Reshaping a nanobody against a Death-on-curing protein

The surface this nanobody covers on the Death-on-curing protein from Trichococcus is a patch of helices, with exposed isoleucines and a histidine, bordered by a short strand and the C-terminal tail.

The target sequence: MNYLTEEQLIQINARIIQKFTPQEIIGVREKEGLNAVVEAPKATAFGEDAYPTIFDKAAVLLLGIAGKQLFQNANKRTAIAATDIFLHINGYTATWEHDEYIAFVMDVVQRSEETTNDFDELKQDTSAKLQEKYKTKN

The starting nanobody: QVQLQESGGGLVQAGGSLRLSCKASGIVFSIAFMTWYRQAPGKERELVALISSEGIIITVDSVKGRFTISRDNVQNTVYLEMNNLKPEDTAVYYCNANSSSTGRNYWGQGTQVTVSS

Predicted complex (target, then binder):
């Protein structure tokens, strides 16, 4: 299992801003949150993975970046790029159009802001959607 | 028709260097994720390095600081510069290309890298 580092997330955010919104400030807003997001996919409980599938891990990564305002700018686009790269380095590739992916992430983030007790359901829905839209590289 | 052609493999002494190339045709290279994999005899194929269409680089820890991936969007070529080679780097190295919008991926034929001790 190949995981992203804090440094790689920072690089992704910087490249996204440079490409799409170069007028925006590049920077980390929540340094401790950045570490937490990088470590969350690796989490274990009682000696077992808290997020057992690659898509569960990817969902946690996506929601953690998009919903937590880790960076000064471009959190949603960074979450998309980081999640896509995470799945690619683990042998998966996207089948959906970029605009479709953006629309999904905007919906997921809005849902996360509207509910307090549905977070596990949101993760499960996100994981299932990613599994639908990603295929193995074979 | 998509083709990926690897070159630059060979036999080298430990501590030596090689530069692998993968020339792509039949794809829109500027939007492709380009990845190097390797497969040693009796082992599963493993990731070595990836470079995204945006220029984002991921390198696995076992080769970090020794291998550098790069791309040339004018020549439609991805490179793997391998330095300080070790016997455990001995493998067939494969180029992989994927368009982010289609889910289709393509593999080269592979190029053998052999590092003698």
């Amino acid at each position: 299992m190949n995981y992203l580092t804090e440094e790689q997330l920072i690089q992704i955010n910087a490249r996204i801003i440079q490409k799409f919104t170069p007028q925006e400030i590049i920077g980390v807003r929540e340094k401790e949150g950045l570490n937490a997001v990088v470590e969350a996919p690796k989490a274990t409980a009682f000696g077992e993975d808290a997020y057992p599938t690659i898509f569960d891990k990817a969902a946690v990564l996506l929601l953690g970046i998009a919903g937590k305002q880790l960076f000064q700018n471009a959190n949603k686009r960074t979450a998309i790029a980081a999640t896509d790269i995470f799945l690619h380095i683990n042998g998966y590739t996207a089948t959906w159009e970029h605009d479709e992916y953006i629309a999904f992430v905007m919906d997921v983030v809005q849902r996360s802001e509207e509910t307090t007790n549905d977070f596990d359901e949101l993760k499960q829905d996100t994981s299932a959607k990613l599994q639908e839209k990603y295929k193995t590289k074979n | 028709q998509v083709q990926l052609q690897e070159s630059g493999g060979g036999l080298v002494q430990a501590g030596g260097s090689l530069r692998l190339s993968c020339k792509a045709s039949g794809i829109v290279f500027s939007i492709a994720f380009m990845t190097w994999y390797r497969q040693a005899p009796g082992k599963e194929r493993e990731l070595v390095a990836l470079i995204s269409s945006e220029g984002i680089i991921i390198t696995v820890d076992s080769v970090k600081g020794r291998f550098t991936i790069s791309r040339d969007n004018v020549q439609n070529t991805v490179y793997l510069e391998m330095n300080n080679l070790k016997p455990e780097d001995t493998a067939v190295y494969y180029c992989n290309a994927n368009s982010s919008s289609t889910g289709r991926n393509y593999w080269g034929q592979g190029t053998q890298v052999t590092v003698s001790s």

Numbering is sequential along each chain, with no antibody scheme. All structures and binding effects here are computed, and none is measured. Each round makes substitutions in the parent, the best design so far, and is compared with it.

Round 1 pairs I57Q with N98R. In CDR2, Ile57 only grazes target Gln11, while Asn98 in CDR3 rests against target His88 and Thr93 and hydrogen bonds to the latter. The variant is expected to be a weaker binder. It cannot be placed reliably on the target; arginine may be too long for position 98, though either substitution could be responsible.

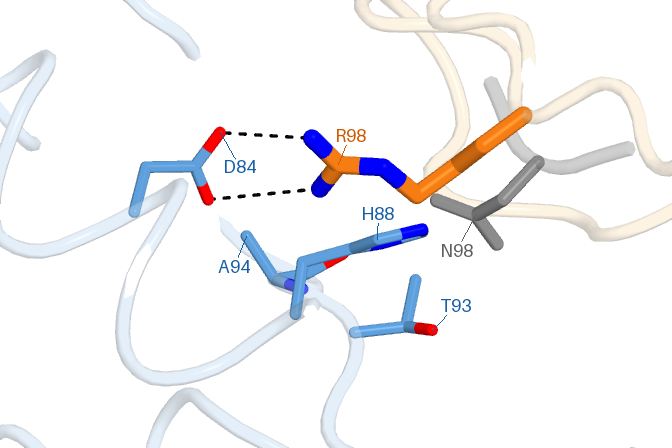
N98R near target Asp84, His88, Thr93 and Ala94, with the old side chain gray, the new one orange and target residues blue. In every panel, a dashed line is a polar contact in that particular model; the discussion ignores those that don't recur across predictions.

Round 2 tries I58A and N105H. The binder's Ile58 lies across target Gln8, Ile85 and Ile89, and its Asn105 touches target Lys137. The pair is computed to be highly unfavorable, and the binding position is again uncertain. Alanine would give up much of a hydrophobic contact, but the histidine may share the blame.

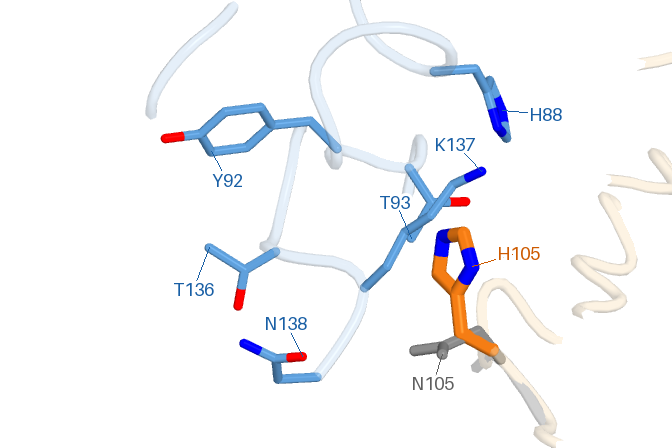
N105H, laid onto the parent's pose, near target His88, Thr93, Lys137 and Asn138.

Round 3 combines N98Y, at the residue facing target His88 and Thr93, with S99N, whose serine has no consistent target contact. A much weaker binder is expected. With no dependable model of the complex, crowding by the tyrosine ring is only a guess. The starting design remains the parent.

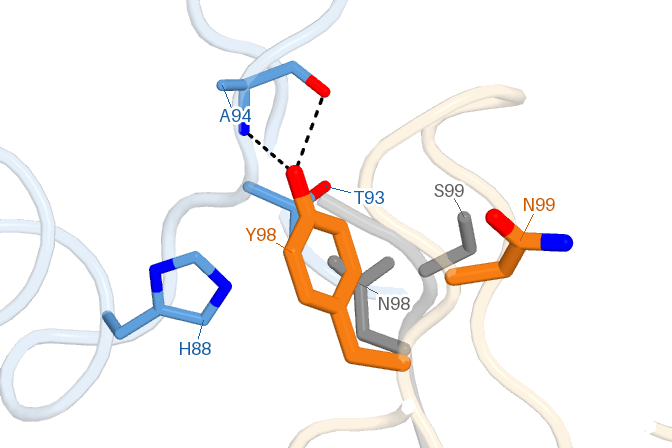
N98Y and S99N with target His88, Thr93 and Ala94.

Round 4 takes S99N with F33Y, in CDR1, where the phenylalanine sits against target Ile85 and His88. This is computed to be favorable, and both substitutions enter the parent. Tyr33 keeps those contacts and reaches target Asp84, a natural hydrogen bond partner for its hydroxyl. Asn99 still has no regular contact, although an indirect contribution is possible. Its presence here makes N98Y the likelier problem in round 3.

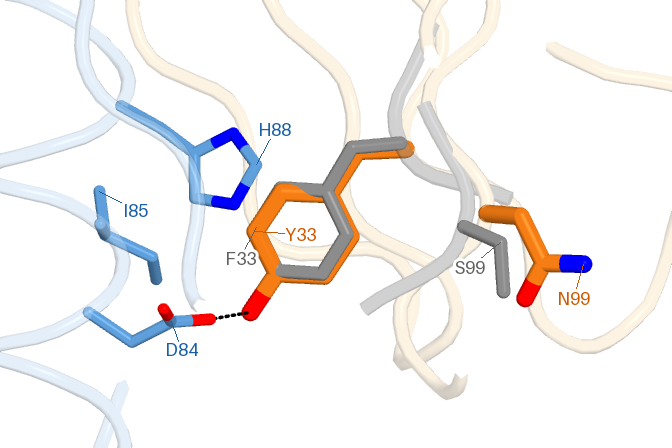
F33Y and S99N with target Asp84, Ile85 and His88.

Round 5 makes one substitution, T35W, at a CDR1 threonine that brushes target Lys137. The result is expected to be a far weaker binder. Trp35 meets target His88, but Tyr33 loses that contact and Ile58 leaves target Ile89. Hydrogen bonds shift too, with target Lys137 trading the binder's Tyr37 for Asn96. The large ring probably displaces neighbors that already fit.

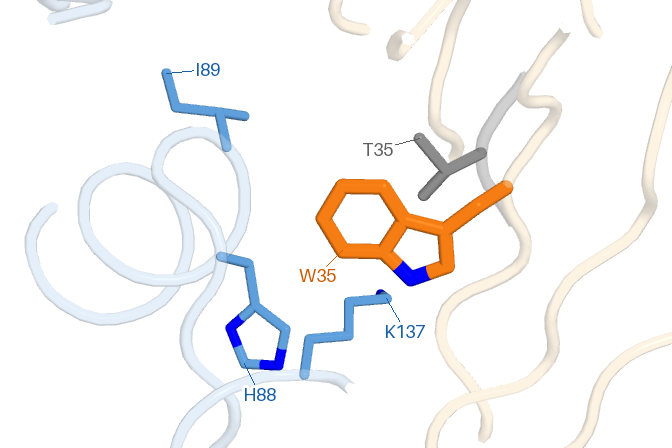
T35W with target His88, Ile89 and Lys137.

Round 6 brings L50R and T59R to CDR2. Leu50 contacts target Ile89, and Thr59 skims target Gln8. The computed effect is strongly unfavorable. The nanobody adopts a different pose, with Arg50 bonding to target Gln18 and the backbone of Pro22 and Glu24, and Arg59 finding no lasting partner. A charge is probably a poor match for the original hydrophobic patch.

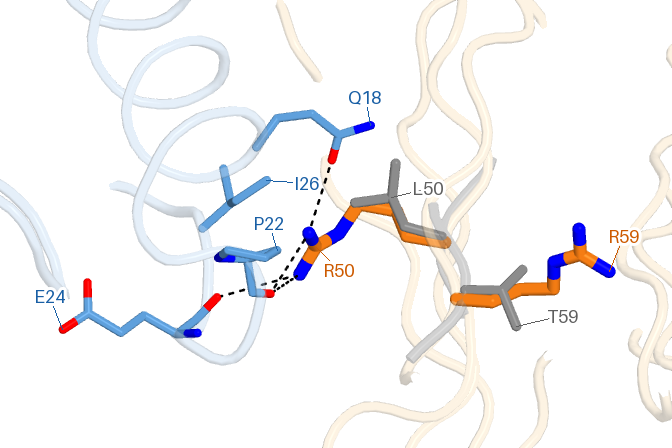
L50R and T59R, with the old binder laid onto the new pose, near target Gln18, Pro22, Glu24 and Ile26.

Round 7 tests N98A and N105D. Asn98 touches target His88 and bonds to Thr93, while Asn105 leans on target Lys137. This design is expected to be a much stronger binder and becomes the parent. Ala98 makes only light contact, and Asp105 stays against target Lys137 while hydrogen bonding to Asn138, including its backbone. The binder's Gly103 gains a backbone bond with target Ala94, Asn96 bonds to target Lys137, and the Glu54 backbone bonds to target Arg15. A small residue may let CDR3 settle while an acid suits the lysine-bearing tail, but the credit cannot be divided.

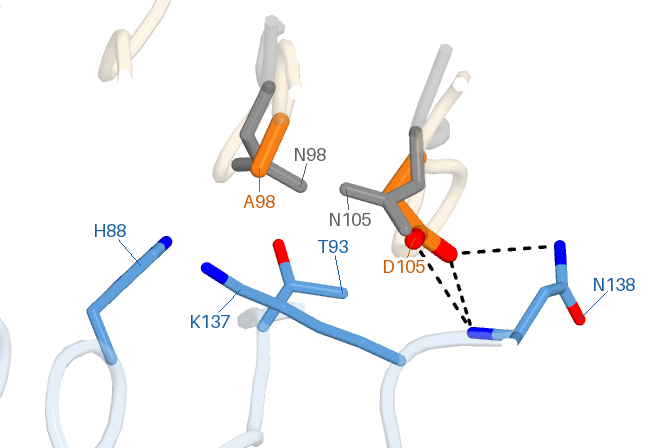
N105D and N98A with target His88, Thr93, Lys137 and Asn138.

Round 8 applies L50F and I58K. Both old residues contact target Ile89, and Ile58 also covers target Gln8 and Ile85. Together they are computed to be very unfavorable. Phe50 reaches both target isoleucines, while Lys58 keeps only Ile89 of its former partners and bonds to the backbone of target Tyr3. The binder's Trp107 loses its bond to target Asn138. Charge on the hydrophobic patch is a plausible cause, as is the phenylalanine's bulk.

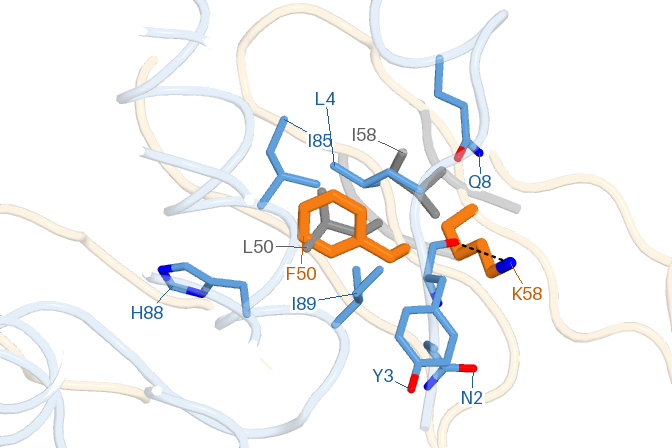
I58K and L50F with target Tyr3, Gln8, Ile85 and Ile89.

In round 9, S52E replaces a CDR2 serine with no stable contact, and S101L replaces a CDR3 serine lying loosely along target Ala94, Thr95 and Trp96. The expectation is a weaker binder. Glu52 just reaches target Ile85, Leu101 grazes only target Trp96, and Tyr33 loses packing against target Asp84. Apparently neither larger side chain finds a useful partner.

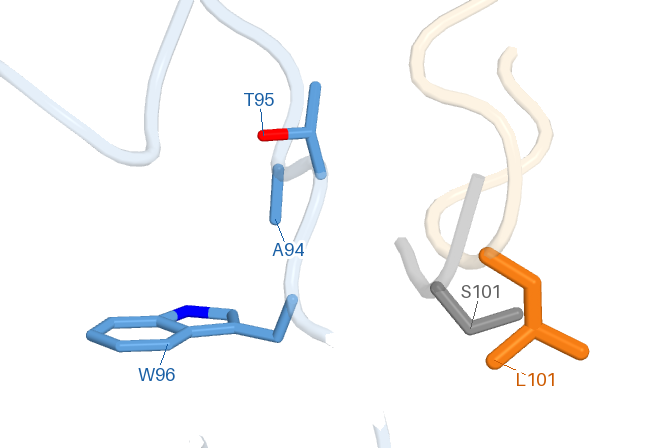
S101L with target Ala94, Thr95 and Trp96.

Round 10 pairs Y33F with G55N. Tyr33 bonds to target Asp84 and touches Ile85 and His88, while Gly55 in CDR2 is lightly in contact with target Arg15. The computed effect is roughly neutral, so the parent stays. Phe33 retains contact with target Asp84 and His88 without the hydrogen bond, Asn55 remains peripheral, and the Glu54 backbone releases target Arg15. The hydroxyl therefore seems dispensable here, unless Asn55 compensates.

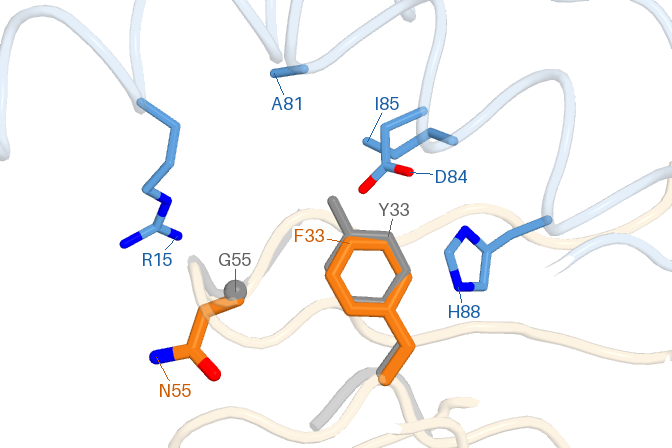
Y33F and G55N with target Arg15, Asp84, Ile85 and His88.

Round 11 introduces S101I, beside the target strand, and D105L, where the aspartate engages target Lys137 and Asn138. The variant is expected to be a far weaker binder. Ile101 merely brushes target Trp96. Leu105 touches target Thr93 and Lys137, but the bonds to Asn138 vanish, as does the one from the binder's Asn96 to Lys137. Leucine's side chain cannot hydrogen bond, which likely explains part of the loss.

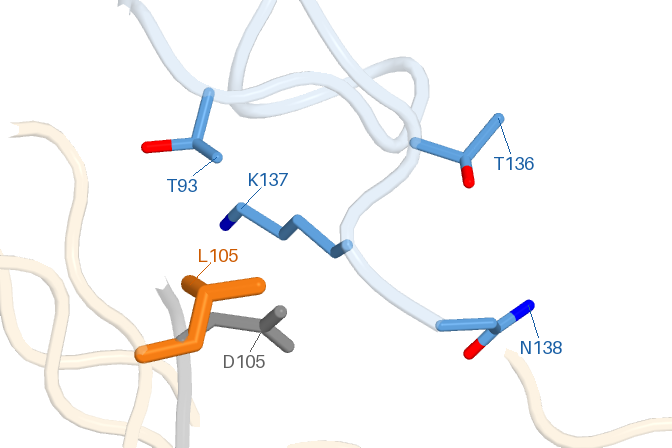
D105L with target Thr93, Thr136, Lys137 and Asn138.

Round 12 reverses a CDR3 charge with R104D, at an arginine that scarcely meets target Thr93. Expected binding is about unchanged, and the parent is retained. Asp104 forms a salt bridge with target Lys135, and the Gly103 backbone bonds to target Thr93. Perhaps the new pairing only repays the cost of shedding water.

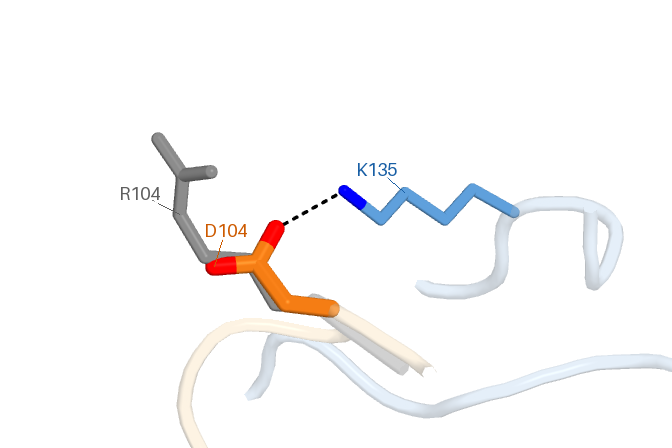
R104D with target Lys135.

Round 13 makes S100L and G103R in CDR3. Ser100 bonds to target Asp84 and, backbone to backbone, to Thr95, while Gly103 pairs similarly with target Ala94. The combination is computed to be unfavorable. Leu100 rests on target Ala94 and Trp96 and Arg103 on target Thr95, with those hydrogen bonds gone. Small residues probably let the loop lie close enough to pair with the strand.

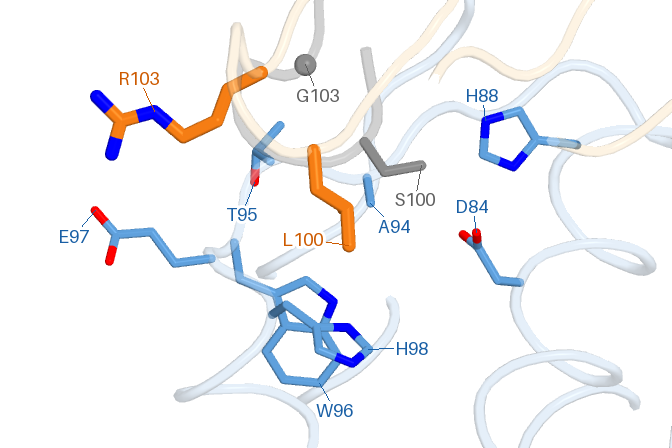
S100L and G103R with target Asp84, Ala94, Thr95 and Trp96.

Round 14 tries A32M, at a CDR1 alanine with no persistent target contact. It is expected to give a stronger binder and is carried forward. Met32 also stays clear of the target, yet the Asn99 backbone now bonds to target Thr93, and the Ser101 backbone to target Ala94. Methionine may support CDR3 from within the nanobody, though its target contacts offer no explanation.

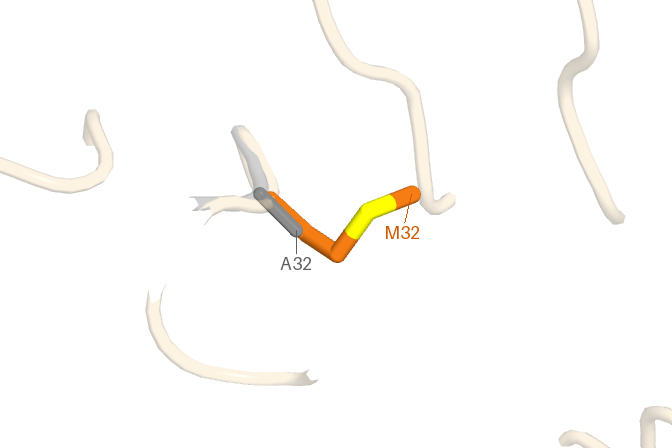
A32M, with no target residue close enough to be drawn.

Round 15 combines I58L and N99D. Ile58 spans target Gln8, Ile85 and Ile89, and the Asn99 backbone bonds to target Thr93. These modest substitutions are computed to be highly unfavorable. Leu58 misses target Ile85, Asp99 loses the backbone bond, and Ser100 and Ser101 let go of target Asp84 and Ala94, respectively. Leucine's different branching may fit poorly, or the added charge may unsettle CDR3.

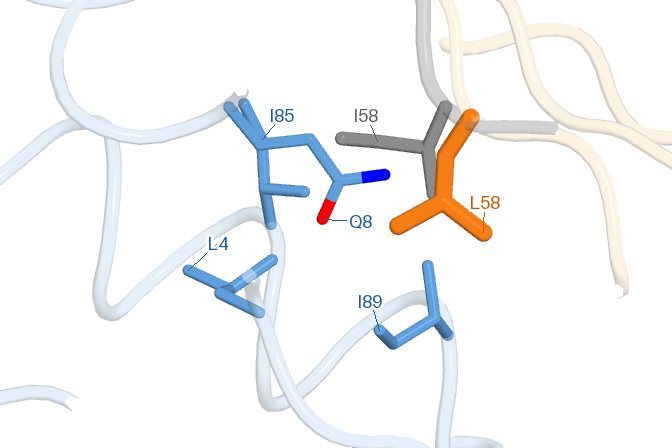
I58L with target Leu4, Gln8, Ile85 and Ile89.

The best design is the one from round 14, carrying A32M, F33Y, N98A, S99N and N105D. It has a confidently modelled interface and is expected to be a much stronger binder than the starting nanobody.

Its sequence: QVQLQESGGGLVQAGGSLRLSCKASGIVFSIMYMTWYRQAPGKERELVALISSEGIIITVDSVKGRFTISRDNVQNTVYLEMNNLKPEDTAVYYCNAANSSTGRDYWGQGTQVTVSS

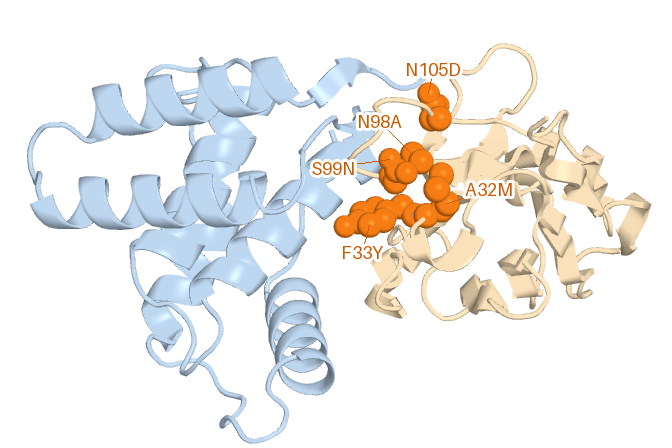
The final complex, with the target pale blue, the binder pale orange and side chains that differ from the start as orange spheres.

On the target helices, the predictions favor hydrophobic cover for Ile85, His88 and Ile89, supplied by the binder's Leu47, Leu50, Ile56 and Ile58 and an aromatic ring at 33. Every replacement at 50 or 58 is computed to be highly unfavorable, although each came with a second substitution.

Along the target strand, they favor a CDR3 that pairs through its backbone, with alanine at 98, Asn99, and the small Ser100, Ser101 and Gly103, aided by Met32 away from the interface. At the tail, target Lys137 and Asn138 are best served by hydrogen bonding partners: the binder's Asp105, Asn96, Tyr37 and Trp107.

The predictions argue against bulk at binder positions 35 and 98, charge on the hydrophobic patch, and larger hydrophobic residues in place of the polar ones in CDR3. An extra salt bridge at the rim is no guarantee of better predicted binding.